Client: The target is 30S ribosomal protein S8 from Halobacteriales: MDDQAIKNEIVYAMVRKRITGGNKKQVTTIVGMPLPSHLEGRGKALIDDLVQDGVVERYGGGHRANVRLSSLDAGVAYLRANDGEVPFGFE

My starting binder is a nanobody: QLQLVETGGGLVKPGGSLRLSCVVSGFKIGFFSMAWVRQAPGKELEWVSSISVIATSTYYEDSVKGRFTISTDNAKNTLYLQMSSLKPEDTAVYYCARPDSPESRDPRLFQHWGQGTQVTVSS

Modelled complex:
Amino acid sequence: MDDQAIKNEIVYAMVRKRITGGNKKQVTTIVGMPLPSHLEGRGKALIDDLVQDGVVERYGGGHRANVRLSSLDAGVAYLRANDGEVPFGFE
Amino acid sequence: QLQLVETGGGLVKPGGSLRLSCVVSGFKIGFFSMAWVRQAPGKELEWVSSISVIATSTYYEDSVKGRFTISTDNAKNTLYLQMSSLKPEDTAVYYCARPDSPESRDPRLFQHWGQGTQVTVSS
């Protein structure tokens, strides 16, 4: 699973679970949802790329930082632009 | 840090043309709907045009349809408004903004704004 595929899995899970608005989750929760345990460390590092793109917003610092999608629409646009699967009901 | 900077405004005669640019930093515009909003002196903010996150869906306020064209250049992270057949009633400060949702036409709900660029259409 390459880096883009890992980022797509993270964004897919966040869209499917509607992690946006007042709904924020810790980085560890976000990467643990879609990824096997051996990829969670890489997933945490790749959150920084998603923040740099503006698709994910970070709140707080350190290992207990919370994240959310900037919007559900940004998450869906990210998946489409990167050939990711879009969750049912968001097409 | 999130920043939107409009340029390209100026003084133009009726019937003239201008192209407004909005250079964005802090997010990639290709993942977001973007909008142009204007405010004439003494008037409320008026939504002018939006482009969807797909960049193939564009929307226009009725009075500008056929005269204005919204577009993006994702490689330059820049939003454009090409204005032609300008009229005195187009005189306003023009802002680029990021809507809270792709269907939103209510500028009071938009979250991120530029500083604006003045467009004056006068003889």

Where do they meet?

Consultant: At a largely helical site. Numbering runs sequentially along each chain, with no antibody scheme. In the binder's CDR1, Lys28 forms a salt bridge and a backbone hydrogen bond with target Asp53. Binder Phe31 rests against target Asp53, Val55 and Tyr78, and Phe32 against target Gly54, Ser70 and Ala74. CDR2's Val53 meets target Ala77, while CDR3's Pro102 touches target Asp73, with the binder's like-charged Glu103 nearby. All structures and binding effects here are computed, not measured.

Client: Taking that as the template, what about changing binder Gly26 to Thr and Phe32 to His?

Consultant: Predicted affinity falls sharply. Gly26 only grazes target Gln52, whereas Phe32 covers target Gly54, Ser70 and Ala74, and the candidate has no reliable binding pose. A smaller, more polar ring may suit that patch poorly, but the two changes cannot be separated here.

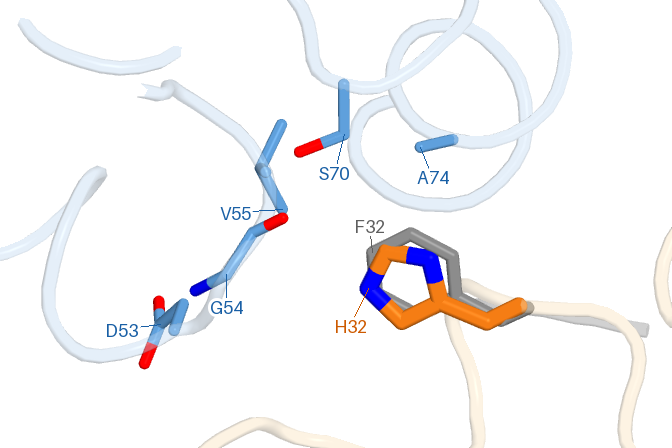
Phe32 to His near target Gly54, Ser70 and Ala74, with the old side chain gray, the new one orange and target residues blue. Each close-up shows one of several predicted models, with close polar atoms joined by dashes; some don't hold up in repeat predictions, and the text doesn't count them.

Client: What happens with Phe31 to Thr?

Consultant: This is expected to be a far weaker binder. The ring lying against target Asp53, Val55 and Tyr78 is gone, and no convincing complex emerges. Threonine is probably too short to span that surface.

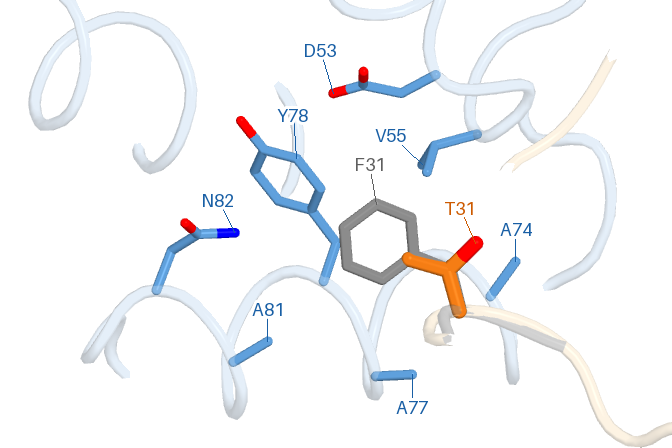
Phe31 to Thr, laid onto the template's pose, near target Asp53, Val55 and Tyr78.

Client: And Lys28 to Thr together with Phe31 to Tyr?

Consultant: Predicted affinity rises, and this candidate becomes the template. Thr28 keeps the backbone bond to target Asp53 and replaces the salt bridge with a hydrogen bond. Tyr31 retains the ring's contacts, reaches target Ala81 and hydrogen-bonds to target Asn82. Its hydroxyl plausibly adds a polar anchor without sacrificing packing, though neither change can take the credit alone.

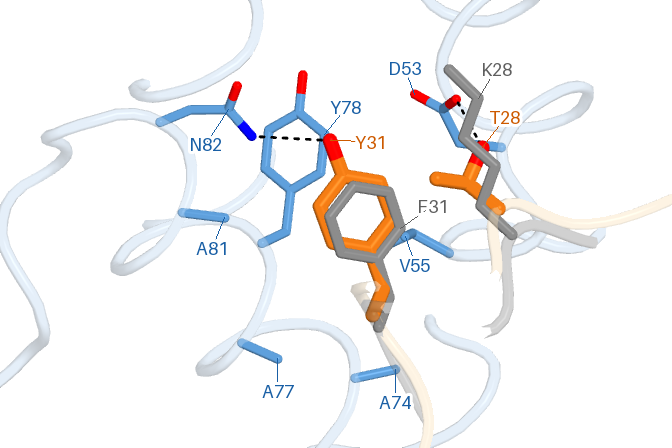
Lys28 to Thr and Phe31 to Tyr, with target Asp53, Val55, Tyr78, Ala81 and Asn82.

Client: In CDR2, how does Ile54 to Leu fare?

Consultant: Predicted affinity is about level, so Ile54 stays. Isoleucine touches target Asp73 and has a backbone hydrogen bond with target Arg80; leucine leans on target Ala77 instead. Binder Tyr31 also shifts from target Ala81 to Ala77. These similar hydrophobic side chains seem to offer contacts of comparable worth.

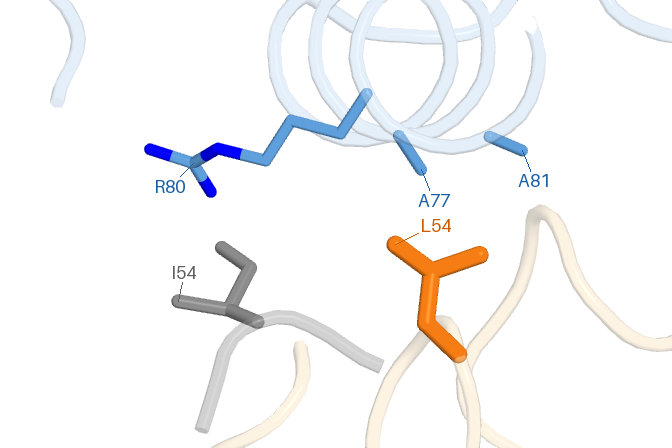
Ile54 to Leu, with the old binder laid onto the new pose, near target Ala77, Arg80 and Ala81.

Client: What about Thr28 to Arg?

Consultant: It is expected to bind about equally well, and the template keeps Thr28. Arginine lies against target Asp53 and preserves the backbone bond, but loses threonine's additional hydrogen bond and forms no salt bridge. Lysine, threonine and arginine all share that backbone bond, which may matter more than charge.

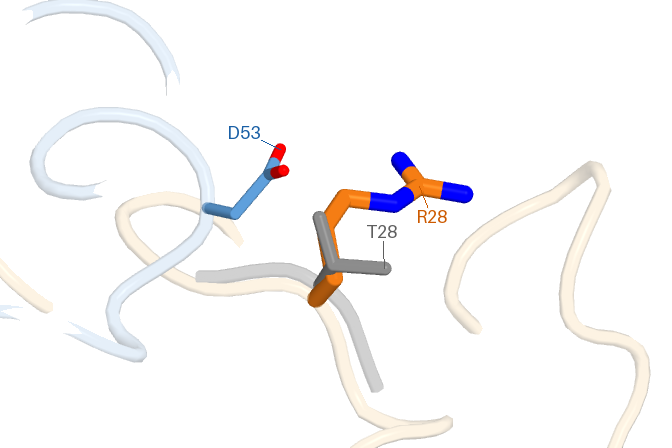
Thr28 to Arg beside target Asp53.

Client: And Gly30 to Glu, also in CDR1?

Consultant: This is expected to be a stronger binder, so Glu30 joins the template. Glycine has no persistent target contact, and glutamate merely brushes target Ala81. That hardly explains the gain, although replacing a flexible glycine might steady the loop.

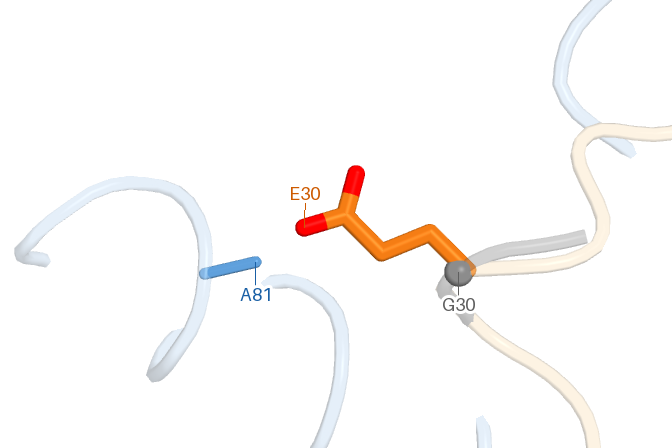
Gly30 to Glu beside target Ala81.

Client: What does Phe32 to Trp do?

Consultant: Predicted affinity falls steeply. Phenylalanine fits against target Gly54, Ser70 and Ala74, while the tryptophan candidate cannot be placed with confidence. Such small target residues let a ring approach closely, and there may be no room for a larger one.

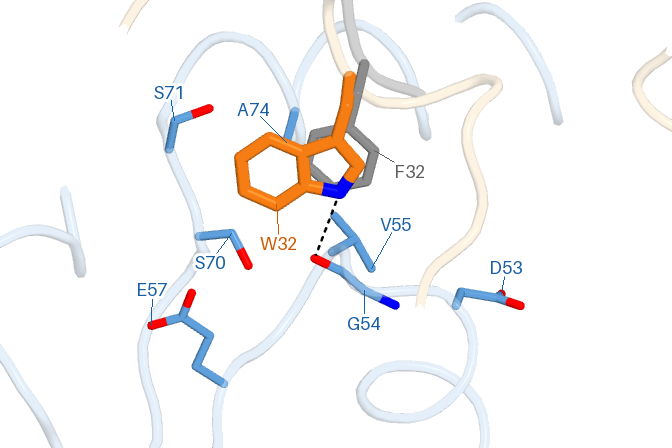
Phe32 to Trp near target Gly54, Glu57, Ser70 and Ala74.

Client: How about Tyr31 to Arg?

Consultant: A much weaker binder is expected. Tyrosine lies across target Asp53, Val55, Ala77, Tyr78 and Ala81 and bonds to Asn82; with arginine, no dependable pose appears. Arginine is long and can donate hydrogen bonds, but a flexible, charged chain is probably a poor substitute on this partly hydrophobic surface.

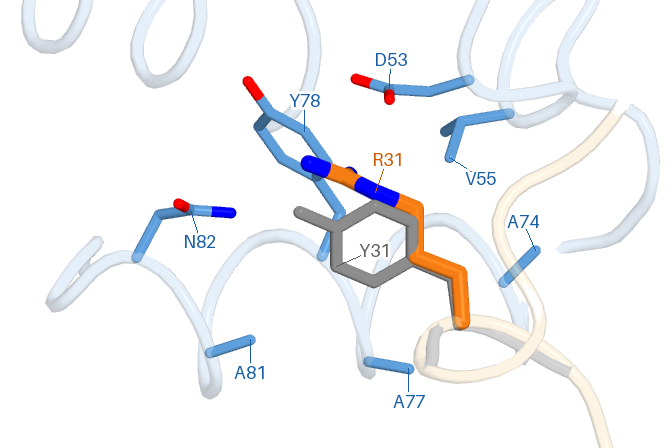
Tyr31 to Arg, laid onto the template's pose, near target Val55, Tyr78 and Asn82.

Client: Suppose the changes are Phe27 to Asn and Tyr31 to Gly?

Consultant: Predicted affinity falls a long way. CDR1's Phe27 only skims target Gln52, Asp53 and Gly54, while Tyr31 supplies broad packing and the bond to target Asn82. Without both rings, the binding arrangement is uncertain. Glycine leaves nothing to fill tyrosine's place, though either change could contribute.

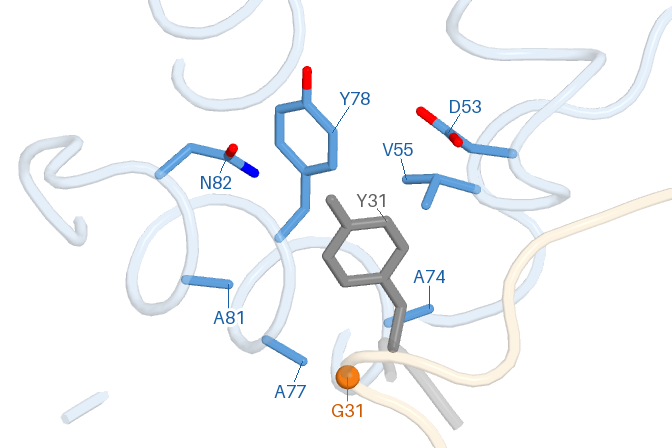
Tyr31 to Gly, laid onto the template's pose, near target Val55, Tyr78 and Asn82.

Client: Back in CDR2, what about binder Val53 to Pro?

Consultant: Predicted affinity rises, making this the new template. Proline sits against target Ala77 just as valine does, and neighbouring binder Ile54 gains packing against target Arg80. Proline's restricted backbone may hold the loop in a favorable shape while keeping a compact nonpolar contact.

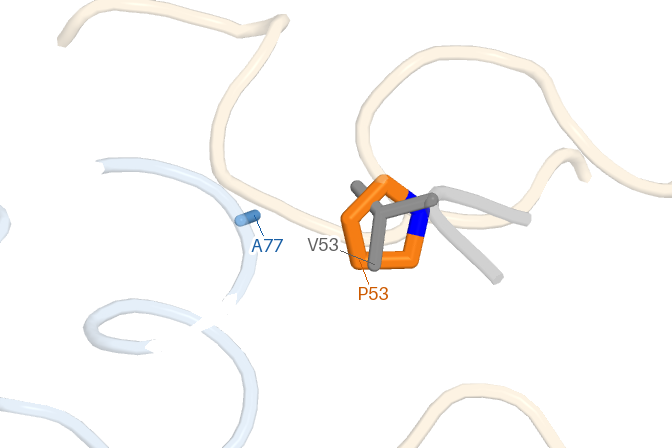
Val53 to Pro beside target Ala77.

Client: And Gly26 to Pro?

Consultant: That candidate is expected to be a weaker binder, so Gly26 remains. Both residues make only glancing contact with target Gln52, which leaves the loss unexplained. Perhaps the start of CDR1 needs backbone angles that proline cannot adopt.

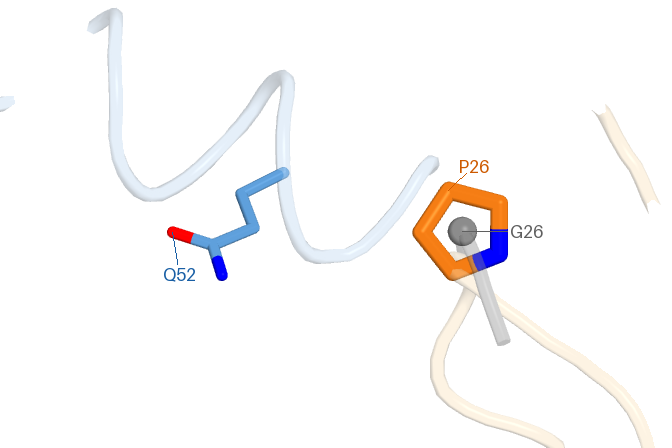
Gly26 to Pro beside target Gln52.

Client: What comes of Tyr31 to Asn?

Consultant: A large fall in predicted affinity. Tyrosine's packing on target Asp53, Val55, Tyr78 and Ala81 and its bond to Asn82 give way to an unresolved pose. Asparagine can hydrogen-bond, but like threonine it presumably lacks the necessary reach and flat surface.

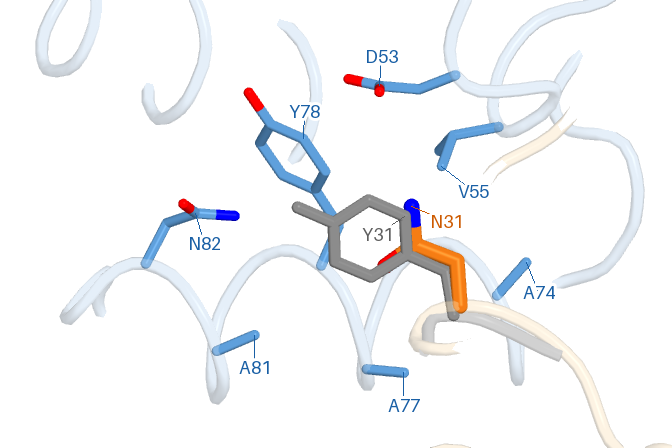
Tyr31 to Asn, laid onto the template's pose, near target Val55, Tyr78 and Asn82.

Client: How does Phe27 to His compare?

Consultant: It is expected to be a far weaker binder. Phenylalanine lightly touches target Gln52, Asp53 and Gly54, and histidine settles against that Gly54, so the contacts do not account for the loss. Phe27 may instead support the shape of CDR1.

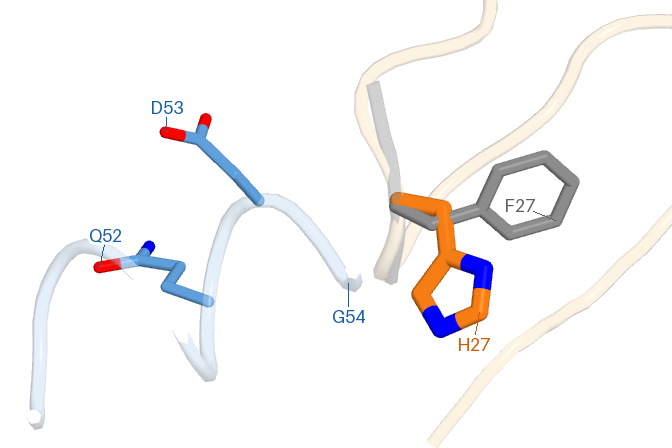
Phe27 to His near target Gln52, Asp53 and Gly54.

Client: What about Thr28 to Pro with Tyr31 to Phe?

Consultant: Predicted affinity falls heavily, and no trustworthy pose remains. Proline has neither a backbone NH nor a hydroxyl, endangering Thr28's hydrogen bonds to target Asp53. Phenylalanine lacks tyrosine's hydroxyl for bonding to target Asn82. Since the starting design docks with Phe31, proline is the likelier cause, but its effect is not isolated.

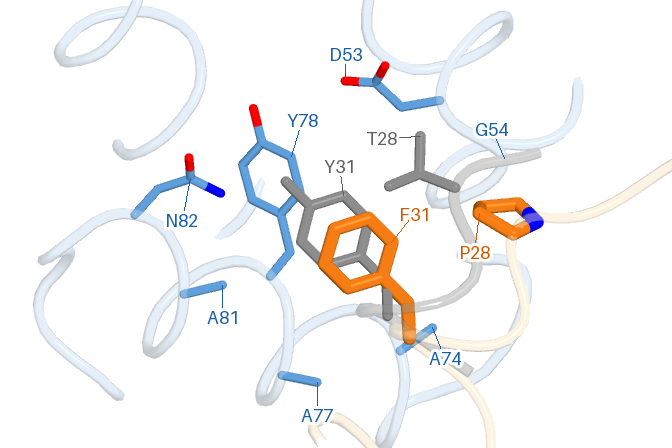
Thr28 to Pro and Tyr31 to Phe, with target Asp53, Tyr78 and Asn82.

Client: In CDR3, what does Arg108 to Glu do?

Consultant: Predicted affinity is essentially unchanged, and the template keeps Arg108. Neither side chain holds a lasting contact with the target, which is probably why reversing the charge matters so little.

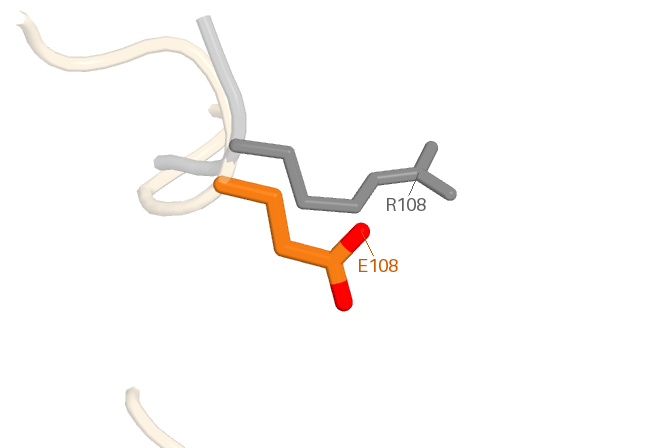
Arg108 to Glu, with no target residue close enough to be drawn.

Client: And Phe32 to Leu?

Consultant: This is expected to be a much weaker binder. The ring over target Gly54, Ser70 and Ala74 is lost, and the candidate finds no well-defined placement. Leucine is hydrophobic too, so together with the tryptophan result, this suggests the patch needs phenylalanine's particular size and flatness.

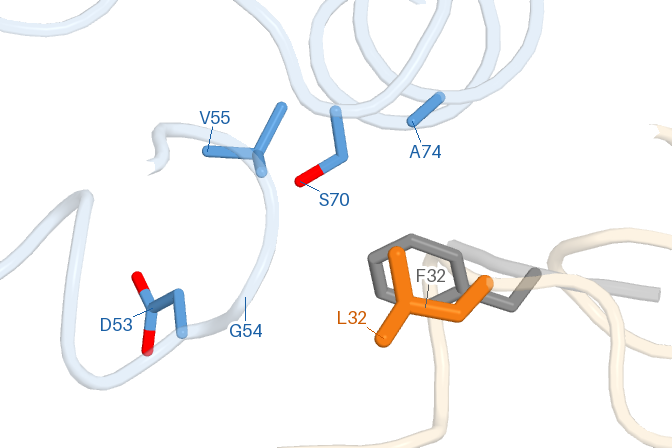
Phe32 to Leu near target Gly54, Ser70 and Ala74.

Client: Which candidate stands highest overall?

Consultant: The one carrying Lys28 to Thr, Gly30 to Glu, Phe31 to Tyr and Val53 to Pro. It is expected to be a far stronger binder than the start, and its interface is confidently modelled.

Its sequence is: QLQLVETGGGLVKPGGSLRLSCVVSGFTIEYFSMAWVRQAPGKELEWVSSISPIATSTYYEDSVKGRFTISTDNAKNTLYLQMSSLKPEDTAVYYCARPDSPESRDPRLFQHWGQGTQVTVSS

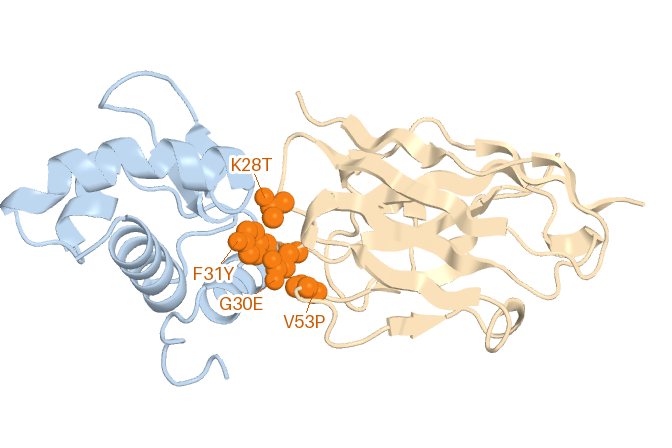
The whole final complex, with the target pale blue, the binder pale orange and side chains that differ from the start as orange spheres.

Client: So what does this target want from a binder?

Consultant: The predictions favor two adjacent aromatic residues in CDR1. Tyr31 covers target Asp53, Val55, Tyr78 and Ala81 and bonds to Asn82, while Phe32 fits over target Gly54, Ser70 and Ala74. At binder position 28, they favor a residue that preserves the backbone bond to target Asp53, with threonine and arginine about equal. Nonpolar side chains complete the interface: binder Pro53 and Ile54 against target Ala77, Ile54 also against target Arg80, and binder Pro102 against target Asp73.

They also favor binder Gly26, Phe27 and Glu30, despite their light contacts. The things to avoid are nonaromatic residues at 31, a bulkier ring or an aliphatic chain at 32, histidine at 27, and proline at 26 and probably 28.